How can a small helical protein grip a surface of leucines, valines and exposed backbone while accommodating the charges scattered across it? That is the problem posed by this site on a Streptomyces transposase family protein.

The target sequence: MLLELFPYLSTLLIEEVERRPDQVVLRTRVRATTGSCQCGQRSARVHGRYVRRLRDVAVGGLGVVVELCVRRFRCENPACTAVTFAEQVSGLTTPHSRHTPLLREVLTQIGLALAGRAGARLASAVGLTIGRDTLLRLVRSLP

The starting minibinder, 87 residues with two helices: MKKKKKKKEKERRERIQKLLKEFAKFRAATIRMLKPFLKKLKELRRRFRRDKDGGDETREEAEERIEREFKEMLRRMHRKFVEVSKQ

Predicted complex (target, then binder):
């Protein structure tokens, strides 16, 4: 039941929940202790960390933000040309992505069905404030 | 020193679990209402893509009605969320 409501909990561990006046911030990390490099080698050797922020569907009029702590690992395969790599979480670590898969799906359907200001107003109500240009870019990035 | 740190971490984990249980109730309601909302959006898209065939709404009127219905749903959910948070 909790996984259906928060699909990312299958892969992420929530370390902190922060309630702000207009949003809830979920501070998370990846459950796994190792990452897998492009070359296939697994590593536990953490090289660095950074935070990605993803917007999720609002709950009860509050925005939801997932802050994901991403580890960068050092690859221990001497034949590997990458040397370091960031751990990957499907749907959450795509470059430049700022929306959870659920929010992205809802925003895409709004953009396909509604145009102009009505679409933008509705998209904002579902998630955090987003502009008409962002909504159009989401629609245009569909296959 | 270690005892105090462990007790503080246990209290933090219990607080996180309690908050997640609260949000799960409202998240469930949100997800349950998204399906019919998405269905209405798909219907709107089909209807006005193939020319309106004698309905009593223009495209703009249908868009405003769908937006109004969704905002009203969000207001009801927000009111419930505030009530539960007071308990």
């Amino acid at each position: 039941m909790l996984l259906e409501l928060f699909p990312y909990l299958s892969t992420l561990l929530i370390e902190e929940v922060e309630r702000r006046p207009d949003q809830v911030v979920l501070r998370t990390r990846v459950r796994a202790t190792t990452g897998s490099c492009q070359c296939g080698q697994r590593s536990a050797r953490v090289h660095g960390r950074y935070v990605r922020r993803l917007r999720d569907v609002a709950v009860g009029g509050l925005g939801v933000v997932v802050e994901l702590c991403v580890r960068r690992f050092r690859c221990e395969n001497p034949a590997c040309t990458a040397v370091t790599f960031a751990e990957q979480v499907s749907g959450l670590t795509t470059p430049h992505s700022r929306h959870t898969p659920l929010l992205r799906e809802v925003l895409t359907q709004i953009g396909l069905a509604l145009a102009g200001r009505a679409g933008a107003r509705l998209a904002s109500a579902v998630g955090l404030t987003i502009g008409r240009d962002t909504l159009l870019r989401l629609v245009r990035s569909l296959p | 020193m270690k005892k105090k740190k462990k007790k503080k971490e246990k209290e933090r984990r219990e607080r996180i679990q309690k908050l997640l249980k609260e949000f799960a109730k409202f998240r469930a309601a949100t997800i349950r209402m998204l399906k019919p909302f998405l269905k209405k959006l798909k219907e709107l898209r089909r209807r006005f893509r193939r020319d309106k065939d004698g309905g009593d709404e223009t495209r703009e009127e249908a868009e405003e009605r769908i937006e109004r219905e969704f905002k009203e749903m969000l207001r009801r959910m927000h009111r419930k969320f505030v009530e539960v948070s007071k308990q």

Nothing here is measured in a lab: the structures are predicted, and each effect is judged from the computed interface. Each mutant is a change to the binder, made from and compared with the best design so far.

## Mutant 1

Binder R27 lies against target L5 and F6, hydrogen-bonds to the L5 and V57 backbone and pairs with D56. Binder E22 grazes target R19, and binder R59 bonds to the target's A113 backbone. What do E22I, R27L and R59K do?

The modelled interface deteriorates, leaving no reliable pose. Losing arginine's polar contacts without compensation may contribute.

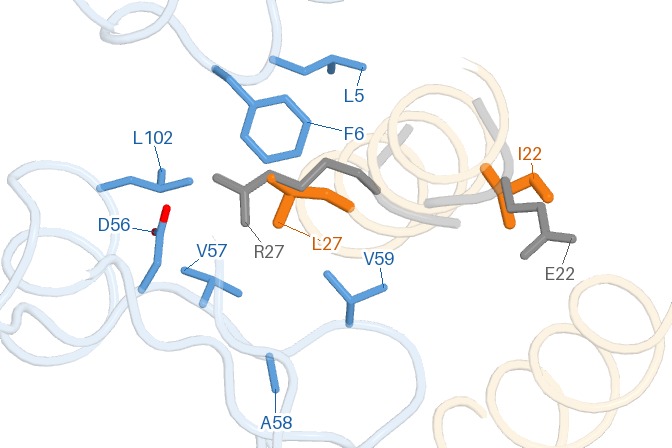
R27L and E22I, with target L5, F6 and D56; old side chains are gray, new ones orange and target residues blue. The close-ups each come from a single predicted structure, whose polar contacts are dashed; only those that persist from model to model count as bonds in the text.

## Mutant 2

Binder A24 skims target L2, L5 and F6, while binder L41 meets target Q109, I110, A113 and L114. What comes of A24V with L41A?

Predicted affinity is about unchanged, and neither is kept. The pose shifts, valine rests on target L2 and F6, and alanine retains only L114, so gain and loss may cancel.

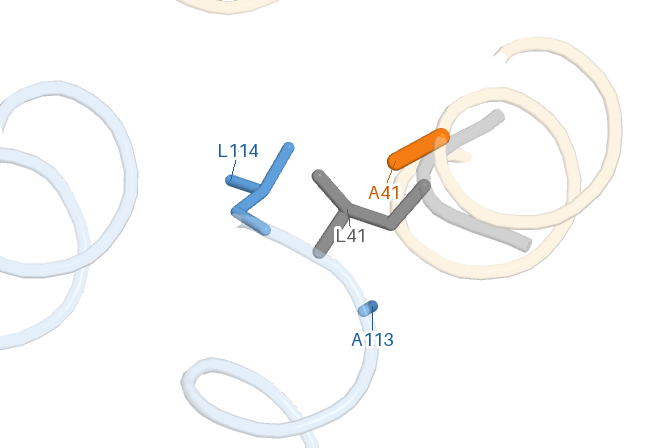
L41A beside target A113 and L114, with the old binder laid onto the new pose.

## Mutant 3

Suppose R12Y replaces an arginine brushing target E15, and R27M the one paired with target D56. What follows?

Predicted affinity is far lower, with no dependable placement. Methionine cannot form the salt bridge, though tyrosine may share the blame.

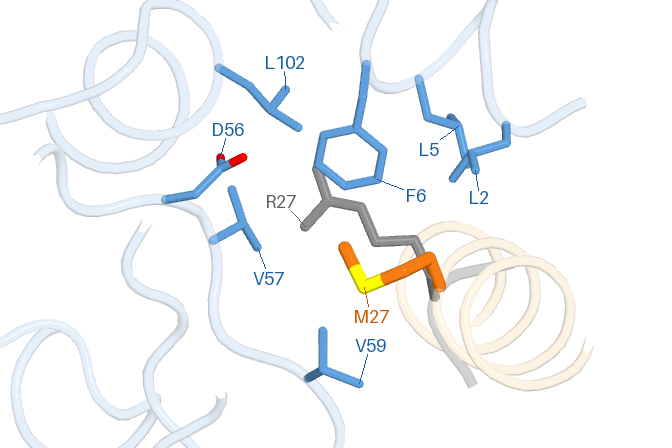
R27M near target L5, F6 and D56.

## Mutant 4

Binder I16 lightly touches the target strand from I14 to V17, and binder I31 contacts target L5. How do I16W and I31W fare?

They are computed to be unfavorable. No clear pose emerges, perhaps because one or both tryptophans are too bulky.

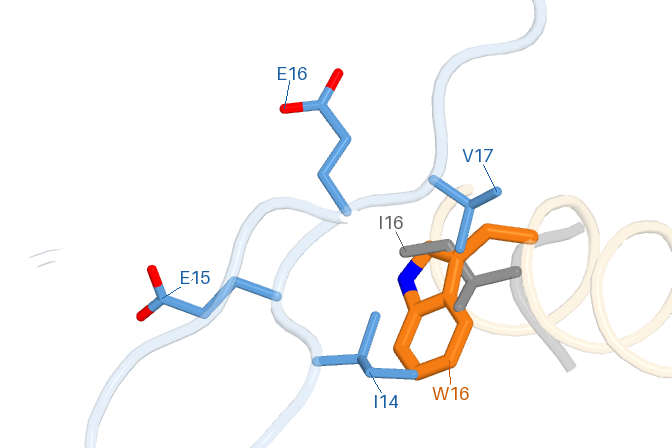
I16W along target I14 to V17.

## Mutant 5

Binder F23 rests on target R19 and V24, while binder L41 and R45 meet the target helix spanning Q109 to L114. What about F23E, L41E and R45V?

The modelled interface deteriorates sharply and the pose becomes uncertain. Burying glutamates where hydrophobic residues sat probably costs too much, since charges must shed their water.

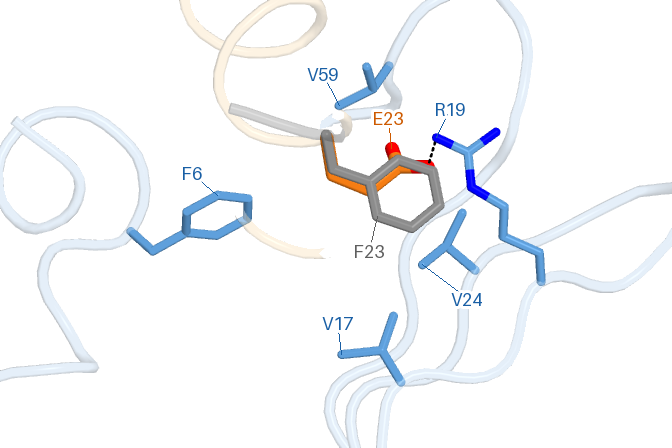
F23E near target F6, R19 and V24.

## Mutant 6

Binder M1 has no steady partner, and L74, on the binder's second helix, touches target A125. What happens with M1S and L74Y?

The modelled interface improves, and both carry forward. Tyrosine lies against target G61 and V126 and hydrogen-bonds to the G61 backbone. Serine makes no lasting contact, so tyrosine is the likelier contributor.

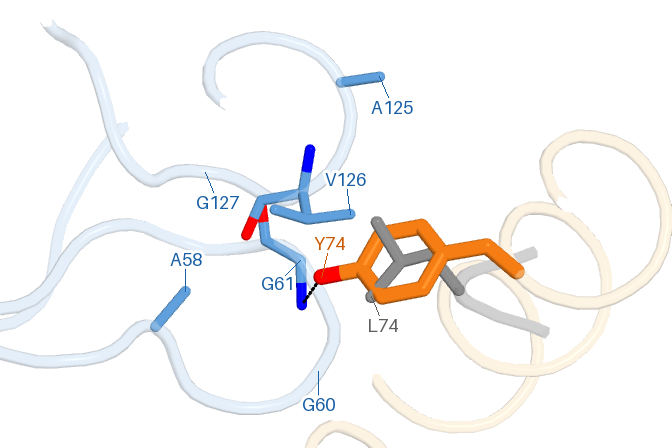
L74Y with target G61, A125 and V126.

## Mutant 7

R27N shortens the partner of target D56, while F81E replaces a ring lying on target V59, G60 and L62. What would you expect?

Predicted affinity is much lower, without a trustworthy pose. Asparagine cannot make a salt bridge, and glutamate probably suits that nonpolar loop poorly.

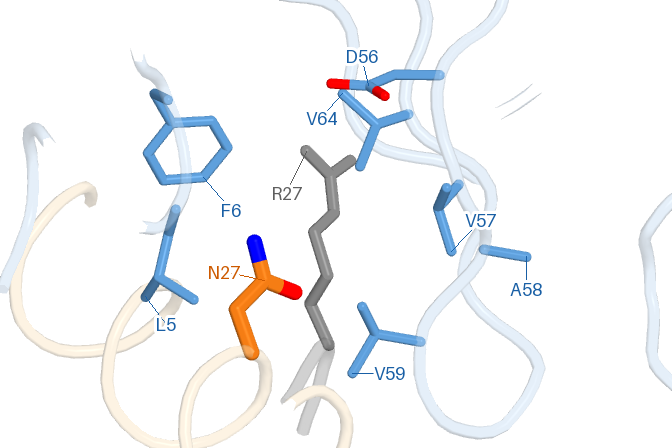
R27N near target L5, D56 and V57.

## Mutant 8

Binder K2 has no stable contact, R27 pairs with target D56, and binder S85 grazes target R19. Where do K2N, R27L and S85F lead?

The combination is computed to be strongly unfavorable, and its placement is unclear. Apparently nothing here makes up for arginine's lost bonds.

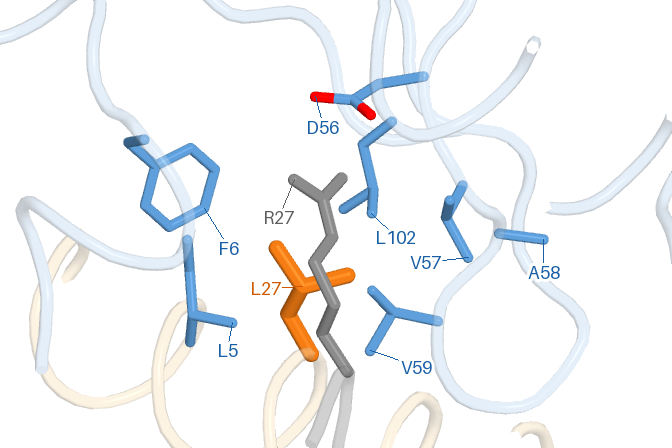
R27L among target F6, D56 and V59.

## Mutant 9

Binder L20 touches target L2 and I14, and binder L38 touches target Q109 and I110. Does moving their branch points, with L20I and L38I, matter?

The modelled interface holds about steady, and neither is adopted. Binder I20 meets target F6 and I14, while binder I38 sits more loosely. Keeping hydrophobicity and size seems sufficient.

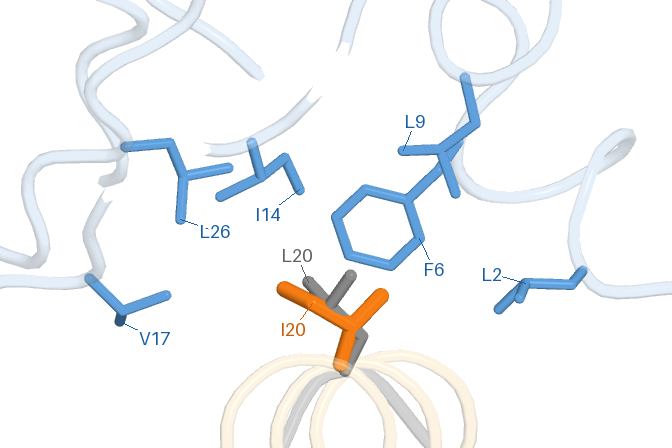
L20I near target L2, F6 and I14.

## Mutant 10

Binder R12 bonds to the target's E15 backbone, binder I16 covers target I14, E15 and V17, and binder R27 pairs with target D56. What do R12Y, I16S and R27L bring?

Predicted affinity is far lower, with no settled pose. Disturbing the strand contacts and the salt bridge together may remove too much support.

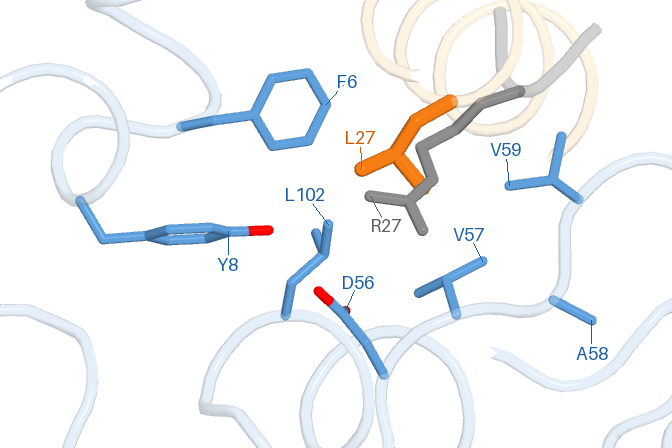
R27L with target F6, D56 and V57.

## Mutant 11

R27K changes the partner of target D56, K42A trims a lysine skimming target Q109 and A113, and Y74L removes the bond to target G61. What is the net effect?

Predicted affinity stays about level, and the best design so far stands. Lysine keeps the salt bridge and the bond to target L5, alanine loses contact, and leucine returns to target A125. Lysine seems an adequate substitute, and the tyrosine dispensable in this combination.

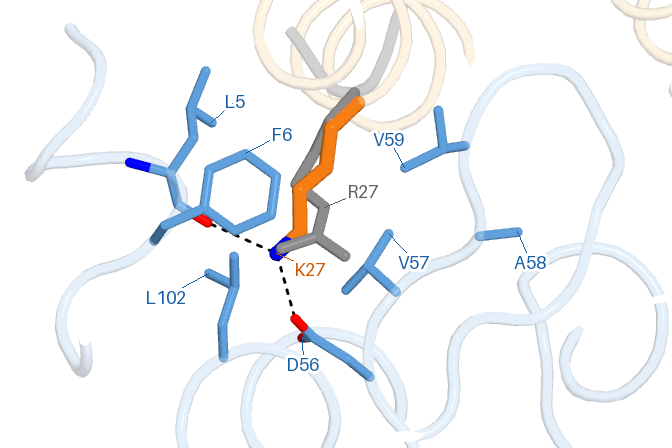
R27K beside target L5 and D56.

## Mutant 12

Binder L20 contacts target L2 and I14, binder L38 meets target Q109 and I110, and binder E67 pairs with target R121. How about L20E, L38I and E67L?

The modelled interface deteriorates greatly, giving no reliable arrangement. L38I is tolerated in mutant 9, so suspicion falls on the charge in a hydrophobic patch or the lost salt bridge.

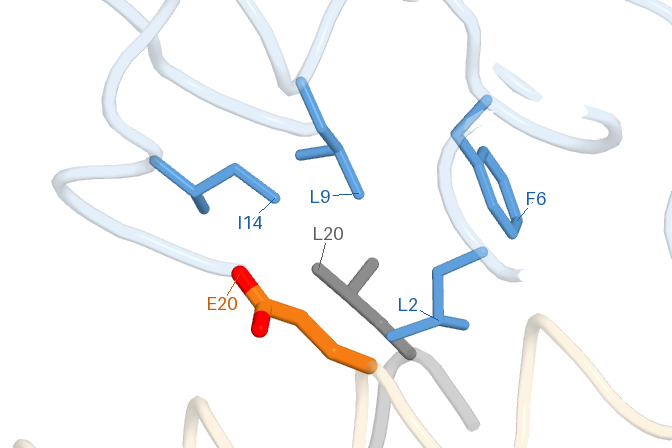
L20E among target L2, F6, L9 and I14.

## Mutant 13

Binder T30 just reaches target G60, while binder H78 bonds to that glycine's backbone and touches target G61. What do T30F and H78R do?

They are computed to be favorable, and both are kept. Phenylalanine reaches target V57 and L128, whereas arginine only brushes G61. Added hydrophobic burial plausibly outweighs the lost hydrogen bond.

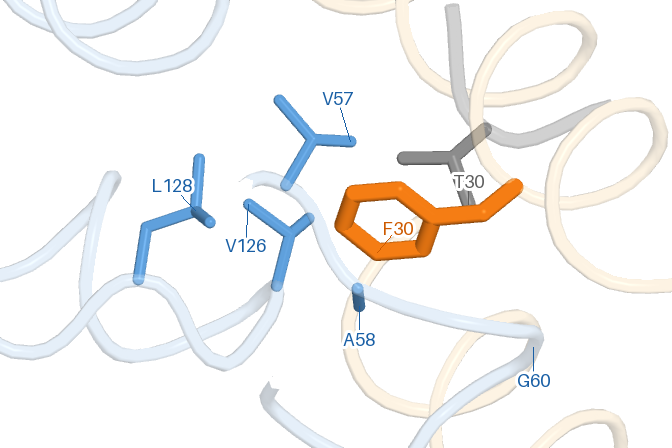
T30F near target V57, V126 and L128.

## Mutant 14

Binder I16 sits on target I14 and V17, and binder F81 on target V59. What if I16S and F81Y give each position a hydroxyl?

Predicted affinity is much lower. Serine bonds to the target's V17 backbone but leaves I14, and tyrosine finds no steady contact. The new bond probably cannot repay the lost packing.

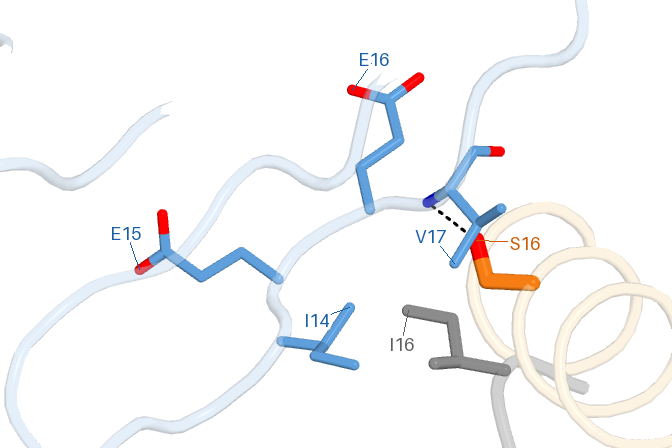
I16S along target I14 to V17.

## Mutant 15

Binder R27 still bonds to target L5, V57 and D56, binder A28 touches target L5, and binder S85 lacks a steady partner. How do R27L, A28R and S85F turn out?

Predicted affinity is higher, and all three carry forward. Leucine nestles against target L5, F6, V57 and V59, the new arginine bonds to the target's M1 backbone, and phenylalanine covers target R19 and L62. R27L and S85F also appear in mutant 8, so their value seems to depend on context, perhaps A28R or the inherited T30F and H78R.

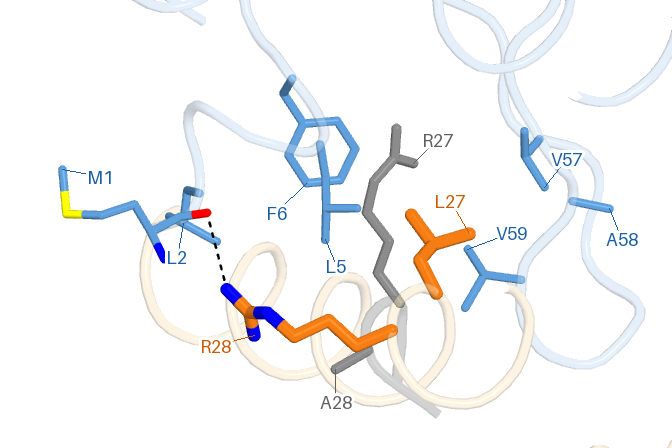
R27L and A28R with target M1, L5, F6 and V57.

## Mutant 16

I16S shrinks the side chain on target I14 and V17, while R50K alters a position with no lasting contact. What results?

The pair is computed to be highly unfavorable. Serine retains only target V17, and binder R12 loses its bond to target E15. With R50K conservative and outside the interface, I16S is the likely cause.

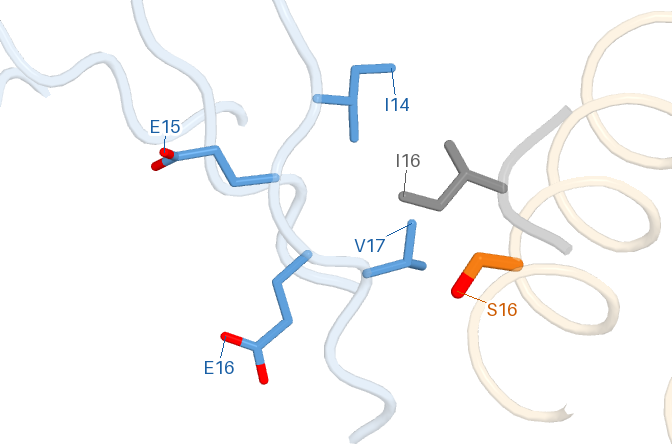
I16S beside target I14 and V17.

## Mutant 17

Binder K21 grazes target L2, binder F23 meets target V24, V59 and V64, and binder I31 skims target L5 and L102. What changes with K21R, F23M and I31L?

Predicted affinity hardly moves, and none is kept. Arginine still grazes target L2, methionine contacts target F6, V59 and V64, and leucine settles on target L102. A flexible hydrophobic chain can apparently replace this ring.

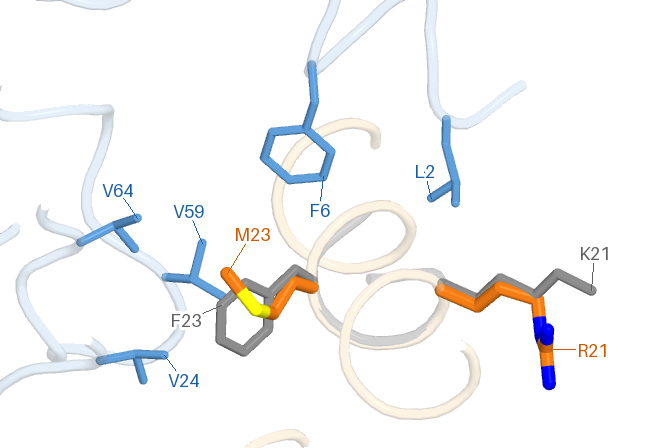
F23M and K21R near target L2, F6, V59 and V64.

## Mutant 18

Binder R12 bonds to target E15, binder L20 touches target L2 and I14, and binder F81 lies over target V59 and G60. What of R12Q, L20W and F81M?

The modelled interface deteriorates severely, with no credible pose. Tryptophan may crowd its patch, but the three effects cannot be separated.

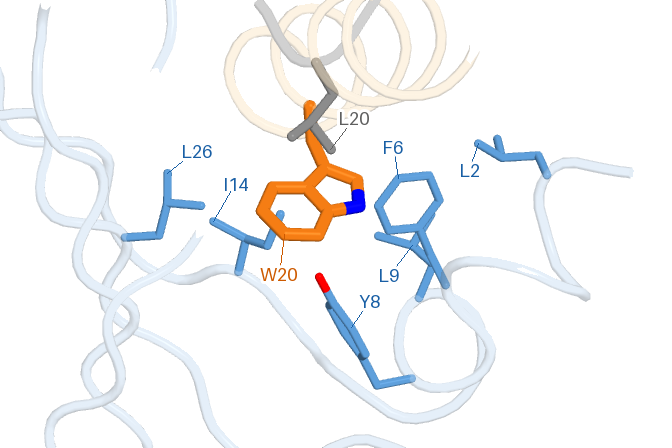
L20W among target L2, F6, L9 and I14.

## Mutant 19

Binder F30 meets target V57 and V126, binder L38 meets target Q109, I110 and A113, and binder F70 meets target L122 and V126. What follows from F30M, L38T and F70M?

Predicted affinity is far lower, and the binder's position is uncertain. Losing two rings and a leucine probably thins the hydrophobic face too much.

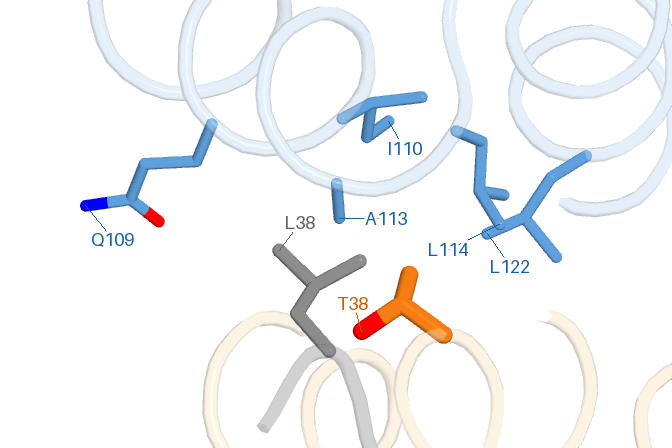
L38T near target Q109, I110 and A113.

## The resulting design

The overall best is mutant 15, carrying M1S, R27L, A28R, T30F, L74Y, H78R and S85F. Its interface is confidently predicted and computed to be far more favorable than the starting one.

Its sequence: SKKKKKKKEKERRERIQKLLKEFAKFLRAFIRMLKPFLKKLKELRRRFRRDKDGGDETREEAEERIEREFKEMYRRMRRKFVEVFKQ

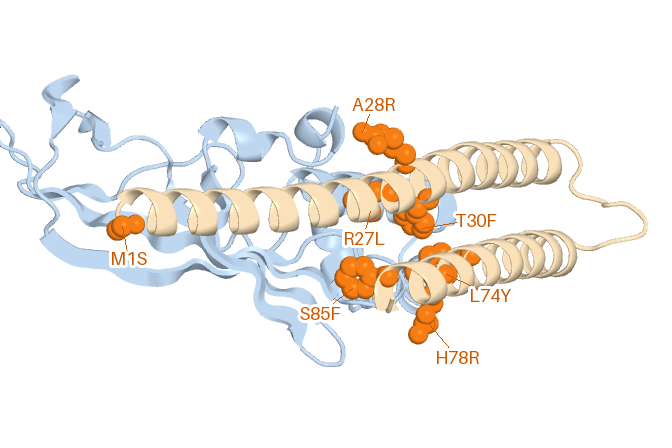
The final complex, target pale blue and binder pale orange, with side chains that differ from the start as orange spheres.

## What the target wants

The predictions favor a broad hydrophobic face. On the binder's first helix, that means aliphatic residues at 16 and 20 against target I14, phenylalanine or methionine at 23, and rings at 26 and 30 beside target V59 and V57. Binder F37, L38, L41 and F70 cover the target helices, while binder Y74, F81 and F85 extend the face over target V126, V59 and L62.

Polar contacts complement this, with binder R12 and R28 bonding to target backbone. Binder position 27 takes arginine or lysine to pair with target D56; leucine is favored there only in the design that also has R28, F30, R78 and F85.

The predictions discourage serine at binder position 16 most clearly. With less certainty, because the mutations come in groups, they also argue against glutamate at 20, 23, 41 or 81, tryptophan at 16 or 20, tyrosine at 81, and shrinking several hydrophobic anchors at once.